The target was the bacterial phosphocarrier protein HPr.

Target sequence: MANKTVEITNETGLHTRPGNEFVSLAKTFSSQIEVENQDGKRVKGTSLLKLLSLGIKKGTKVTVYAEGEDAEQAVEQLANLLENLKD

Starting binder sequence: SMSLPEIVRSDHAAIAKATARRDFEIASEAHRIQGPEILAEARSNGAPQAEIEEIERLLRNLKEDIDSRLAQ

In silico complex, binder last:
Amino acid sequence: MANKTVEITNETGLHTRPGNEFVSLAKTFSSQIEVENQDGKRVKGTSLLKLLSLGIKKGTKVTVYAEGEDAEQAVEQLANLLENLKD
Amino acid sequence: SMSLPEIVRSDHAAIAKATARRDFEIASEAHRIQGPEILAEARSNGAPQAEIEEIERLLRNLKEDIDSRLAQ
């Protein structure tokens, strides 16, 4: 199990397009991926509909969890994607 | 934690804010694949029939909005 918390800094947050990019990357790992918002709501990171439901916007602190063989690589790459969101 | 109906409502609110056609194309595909998965999860959890019907209605409303935006 690995995890990392990042703060979202782009103006539009984790909306439909970057959410889809996150899900696409998450699906490349063998680990089980979950995403938790600062309210403690936690969903599978491979479902775009569940991911969008978290309301991740500028200023939201988000935690990525991974469990599996590639968990540390998954958390590192997914957190980096979140840290570098562009509008 | 959020209930399954609240997840769909929250998705609809988030998707409704989008303005680009590509966002609605992505949302359409997500609805096609994950909409049925949300219903299956509700049934697997033993959700009462009223909740199943609510999720179905919310998913239908979401689809209608997405399709309307794509038709523009």

All structures and outcomes were computed predictions, and none came from an assay.

The first variant changed glutamine 34 to aspartate in helix 2 of the starting binder, the initial template. Gln34 touched target Ser47 and hydrogen-bonded to the Leu48 backbone. The predicted verdict was a severely impaired binder. No reliable complex emerged, possibly because aspartate was too short to reach that backbone.

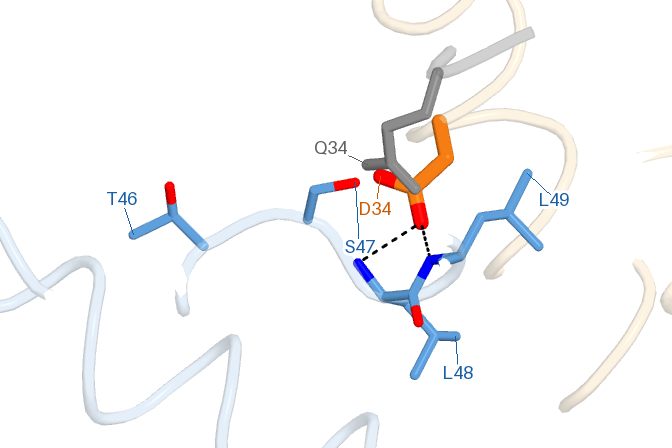
Glutamine 34 to aspartate, with the old side chain gray, the new one orange and target Ser47, Leu48 and Leu49 blue. These views use one predicted model apiece and draw its polar contacts as dashes; a bond that most other predictions lack is treated as absent in the text.

In helix 1, mutation of isoleucine 7 to histidine replaced a side chain resting against target Ser53. With histidine, predicted binding weakened greatly. The binder could not be placed with confidence, and the broad ring may have fitted poorly here.

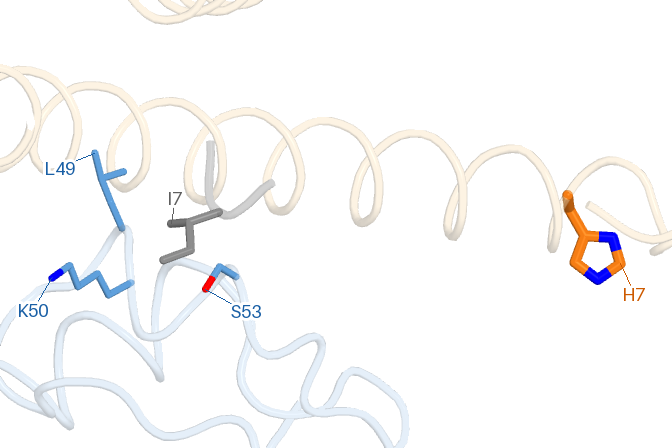
Isoleucine 7 to histidine, overlaid on the template pose, with target Leu49, Lys50 and Ser53.

Mutation of alanine 30 to isoleucine enlarged a helix 2 residue lying against target Leu48 and Leu49. The computed outcome was a strongly destabilized complex. No dependable pose was found, suggesting that the leucines left little room beyond a methyl group.

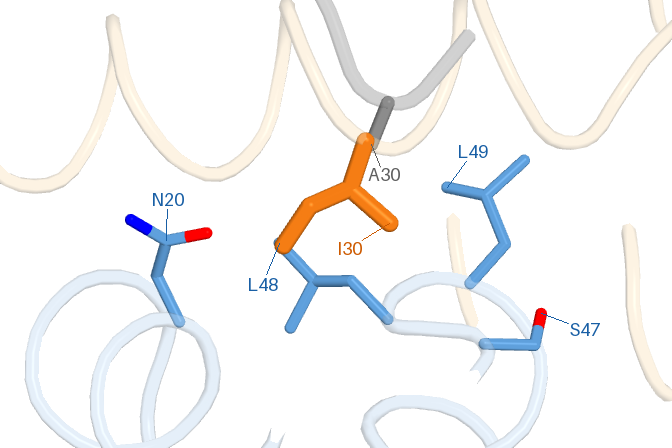
Alanine 30 to isoleucine, overlaid on the template pose, with target Leu48 and Leu49.

Another variant changed alanine 30 to tyrosine, beside the same two target leucines. It was predicted to be a much poorer binder. Its position on HPr was unresolved, and the aromatic ring probably crowded the interface.

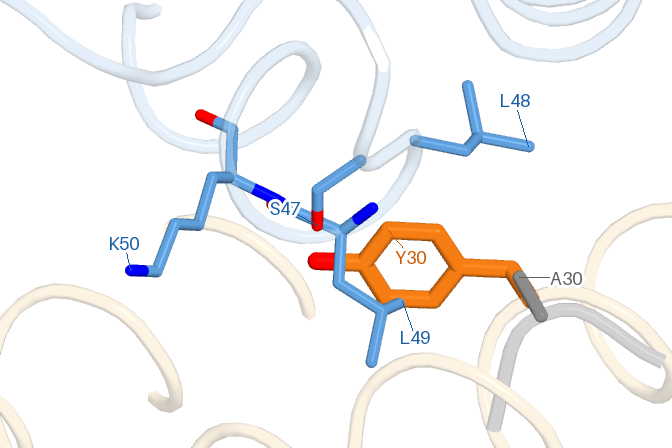
Alanine 30 to tyrosine, overlaid on the template pose, with target Ser47 through Lys50.

Mutation of serine 10 to glutamine altered a helix 1 residue that touched target Ser53 and hydrogen-bonded to its backbone. With glutamine, modelled binding weakened sharply. No contacts could be assigned reliably; the side chain may have been too long for so close a partner.

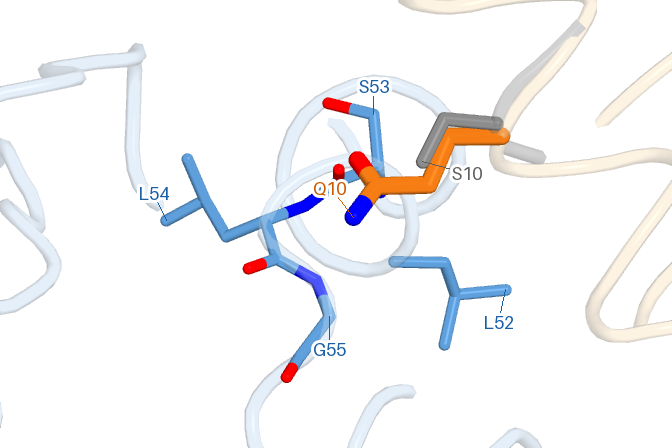
Serine 10 to glutamine, overlaid on the template pose, with target Leu52 through Gly55.

In helix 2, mutation of isoleucine 38 to threonine replaced a residue in contact with target Leu49. The predicted outcome was a far less stable complex. Its geometry was uncertain, but smaller, more polar threonine would presumably cover the leucine less well.

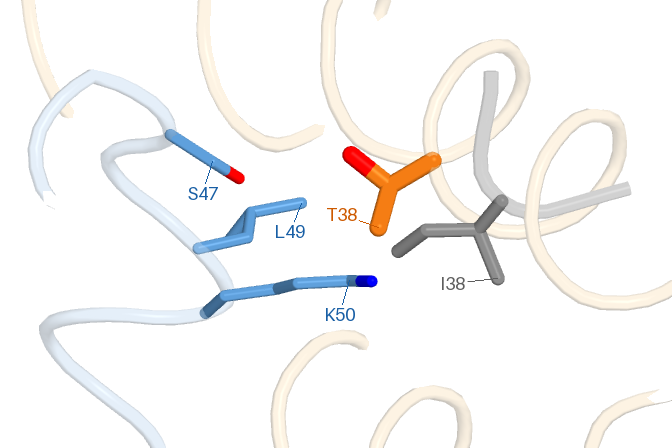
Isoleucine 38 to threonine, with target Ser47, Leu49 and Lys50.

Mutation of glycine 35 to methionine added a side chain where helix 2 only grazed target Leu49. The computed verdict was a greatly impaired binder. No convincing arrangement was obtained, perhaps because glycine had allowed a close approach that methionine obstructed.

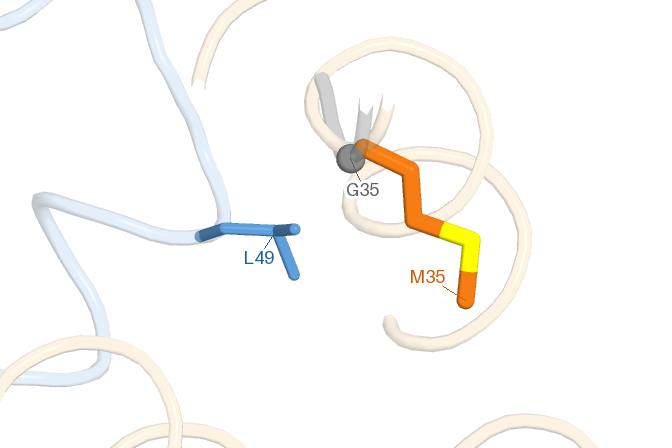
Glycine 35 to methionine, overlaid on the template pose, with target Leu49.

The next variant changed aspartate 11 to leucine in helix 1. Asp11 contacted target Leu49 and Ser53 and hydrogen-bonded to the Ser53 backbone. With leucine, predicted binding fell steeply. The complex was poorly defined, plausibly because a hydrocarbon side chain could not supply that bond.

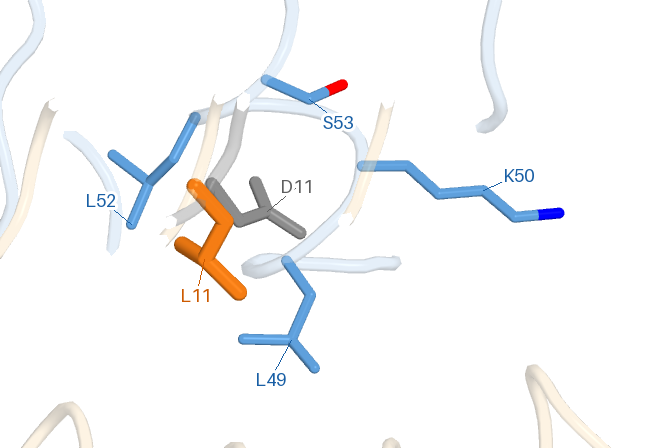
Aspartate 11 to leucine, with target Leu49, Leu52 and Ser53.

Mutation of aspartate 23 to asparagine neutralized a helix 2 residue touching target Thr16. The modelled outcome was severe destabilization of the complex. No trustworthy pose remained. Since the two residues are similar in size, the charge probably mattered, perhaps by attracting nearby target Arg17.

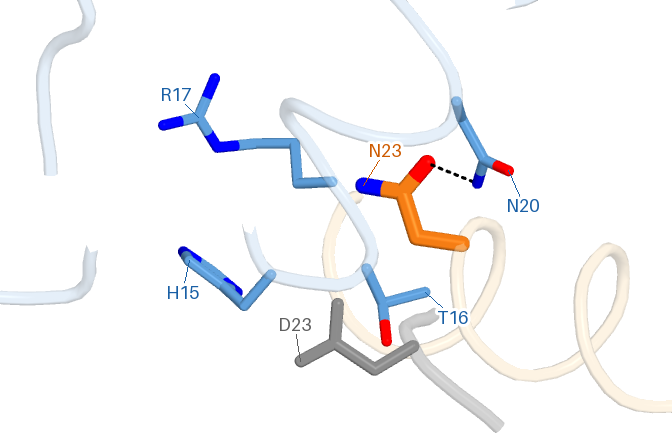
Aspartate 23 to asparagine, with target His15, Thr16 and Arg17.

Mutation of aspartate 11 to histidine revisited the residue that touched target Leu49 and bonded to the Ser53 backbone. The predicted verdict was an impaired binder. His11 still met Leu49 but no longer engaged Ser53. Binder Ile26 gained contact with target Arg17, while binder Ile15 and Ala30 parted from target Leu52 and Leu49, respectively. Losing the hydrogen bond may have loosened the surrounding packing.

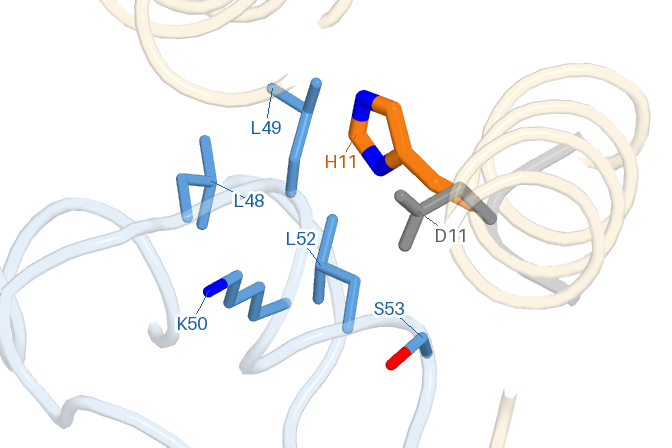
Aspartate 11 to histidine, with target Leu49, Leu52 and Ser53.

Mutation of alanine 20 to serine affected a binder loop residue with no consistent target contact. With serine, computed binding became much weaker. The binder had no well-defined placement, a result the contacts did not explain.

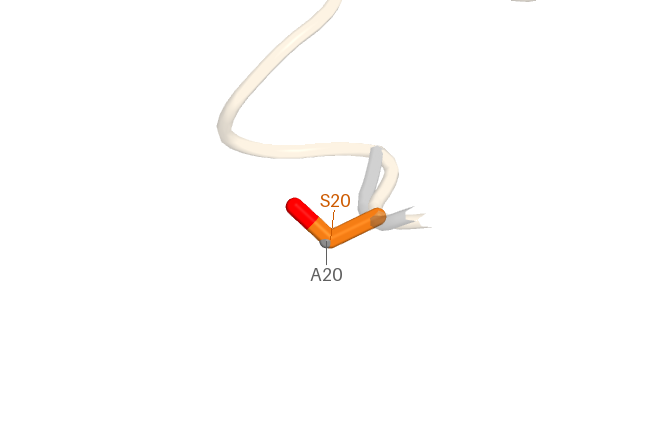
Alanine 20 to serine, overlaid on the template pose, with no target residue near enough to draw.

In helix 1, mutation of isoleucine 15 to tyrosine replaced a side chain lying against target Leu52. The predicted outcome was a destabilized complex. The binder adopted a different pose, with Tyr15 only brushing target His15, Thr16 and Arg17. The larger ring may not have fitted beside Leu52.

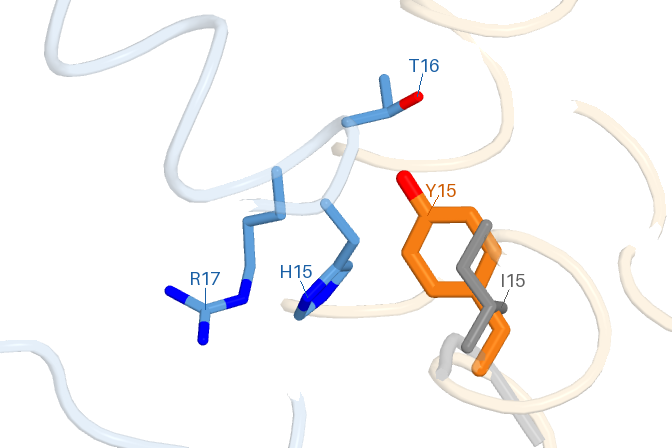
Isoleucine 15 to tyrosine, with the template overlaid on the new pose, beside target His15, Thr16 and Arg17.

Mutation of glutamine 34 to glutamate put a charge on the residue that touched target Ser47 and bonded to the Leu48 backbone. The computed verdict was a greatly improved binder. Glu34 contacted target Ser47, Leu48 and Leu49, hydrogen-bonding to the serine and both leucine backbones. Binder Arg22 gained contact with target Arg17, and binder Asp11 lost its packing against target Ser53. The carboxylate probably capped exposed backbone NH groups at the start of the target helix, with a reach that aspartate lacked. This variant became the template.

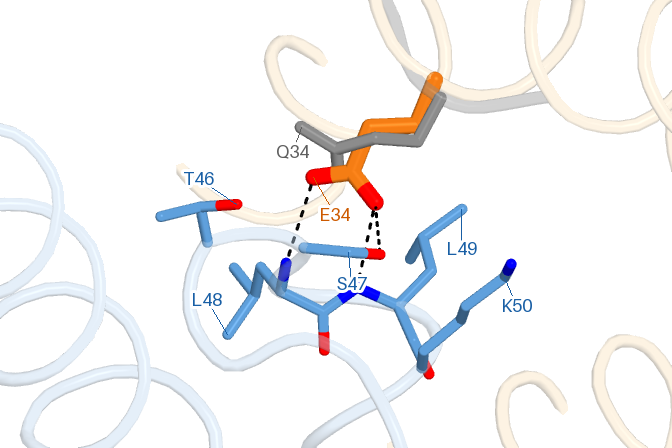
Glutamine 34 to glutamate, with target Ser47, Leu48 and Leu49.

On this template, mutation of isoleucine 26 to aspartate changed a helix 2 residue spanning target Thr16, Arg17 and Asn20. With aspartate, predicted binding weakened greatly. Asp26 touched only Asn20, suggesting that this patch, although polar, favored the broader nonpolar surface of isoleucine.

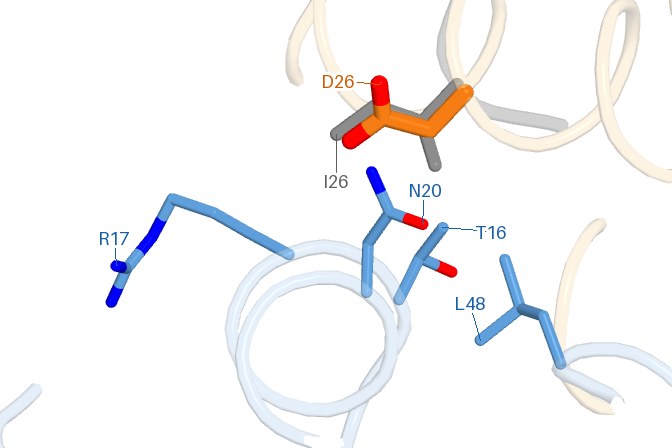
Isoleucine 26 to aspartate, with target Thr16, Arg17 and Asn20.

Mutation of glutamate 34 to methionine replaced the residue bonded to target Ser47 and the Leu48 and Leu49 backbones. The modelled outcome was a much less stable complex. No reliable pose emerged. Methionine offered similar length without the oxygen acceptors, so reach alone was apparently insufficient.

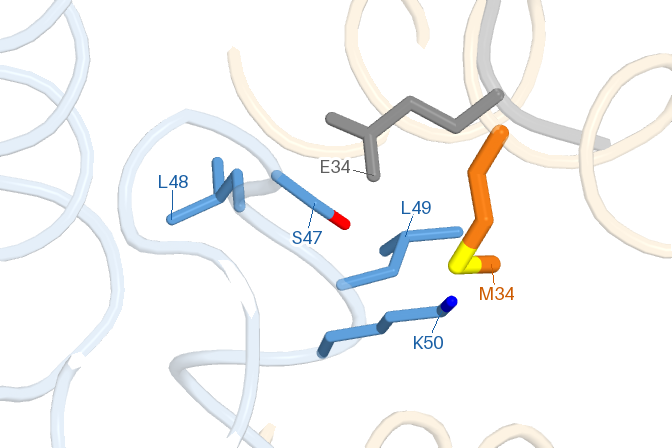
Glutamate 34 to methionine, overlaid on the template pose, with target Ser47, Leu48 and Leu49.

Another variant changed serine 10 to asparagine, where the binder touched target Ser53 and bonded to its backbone. The predicted verdict was an improved binder. Asn10 kept both interactions, while binder Arg22 lost contact with target Arg17. The contacts did not explain the gain, though asparagine may have spanned the gap better than serine or the longer glutamine. This variant, carrying Asn10 and Glu34, became the template.

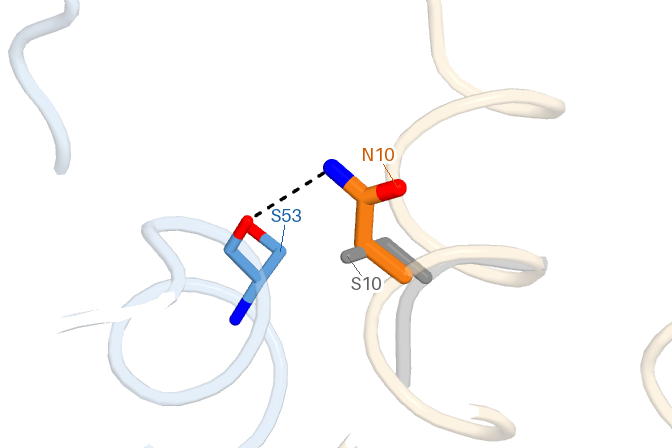
Serine 10 to asparagine, with target Ser53.

Mutation of isoleucine 7 to threonine altered another neighbor of target Ser53. With threonine, computed binding held roughly steady. Thr7 maintained the contact, perhaps because it shares the beta-branched shape of isoleucine, which histidine lacks. The mutation was not carried forward.

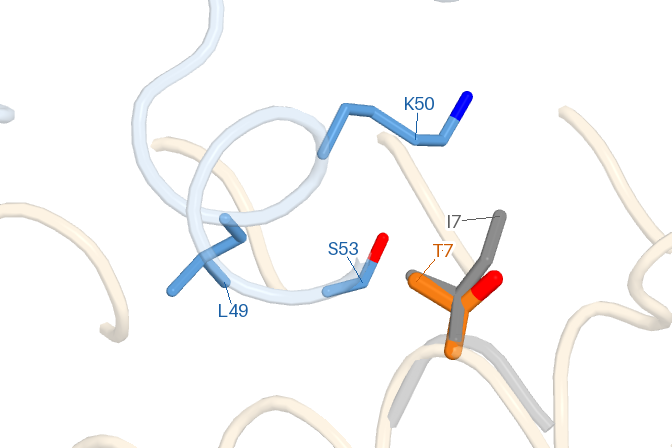
Isoleucine 7 to threonine, with target Leu49, Lys50 and Ser53.

Mutation of alanine 30 to tyrosine was repeated on the template bearing Asn10 and Glu34, where Ala30 still met target Leu48 and Leu49. The predicted outcome was a strongly destabilized complex. The binder again could not be positioned reliably, suggesting that the added hydrogen bonds nearby did not offset the crowding.

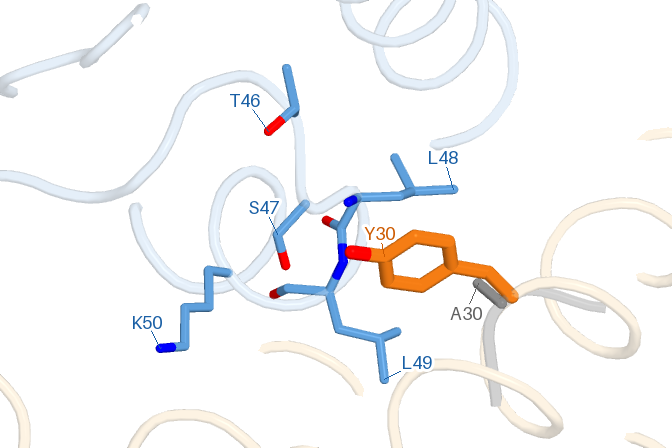
Alanine 30 to tyrosine, overlaid on the template pose, with target Thr46 through Lys50.

The best design combined glutamine 34 to glutamate with serine 10 to asparagine. Its interface was modelled with confidence, and its predicted binding was far better than that of the starting binder.

Final binder sequence: SMSLPEIVRNDHAAIAKATARRDFEIASEAHRIEGPEILAEARSNGAPQAEIEEIERLLRNLKEDIDSRLAQ

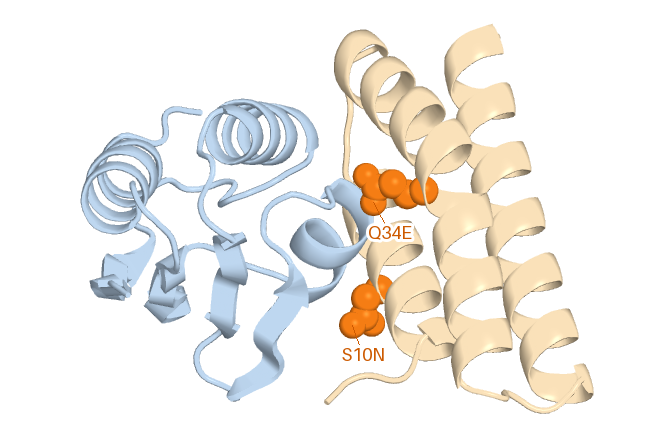
The final complex, with HPr pale blue, the binder pale orange and binder Asn10 and Glu34 as orange spheres.

Overall, the predictions favored a binder that hydrogen-bonded to the target backbone at Leu48, Leu49 and Ser53 and packed closely around the leucines. Binder position 34 was best filled by glutamate, which apparently combined the necessary reach with a carboxylate. Near target Ser53, asparagine was preferred at binder position 10 and aspartate at 11, while position 7 accepted isoleucine or threonine. Binder Ile15 and Ile38 supplied aliphatic contacts to target Leu52 and Leu49, respectively, and positions 30 and 35 did best as alanine and glycine. At the target patch of Thr16, Arg17 and Asn20, the predictions favored binder Ile26 and Asp23, the latter bonding to the Arg17 backbone in the final model. Binder Met2 touched target Lys41 and Ser53, and binder Glu41 formed a salt bridge with target Lys50, but neither was varied.

The predictions disfavored added bulk at binder positions 30 and 35, aromatic rings at 7 and 15, glutamine at 10, and smaller polar residues at 26 and 38. They also argued against removing the carboxylates at 11, 23 and 34, shortening Glu34, or replacing loop Ala20 with serine.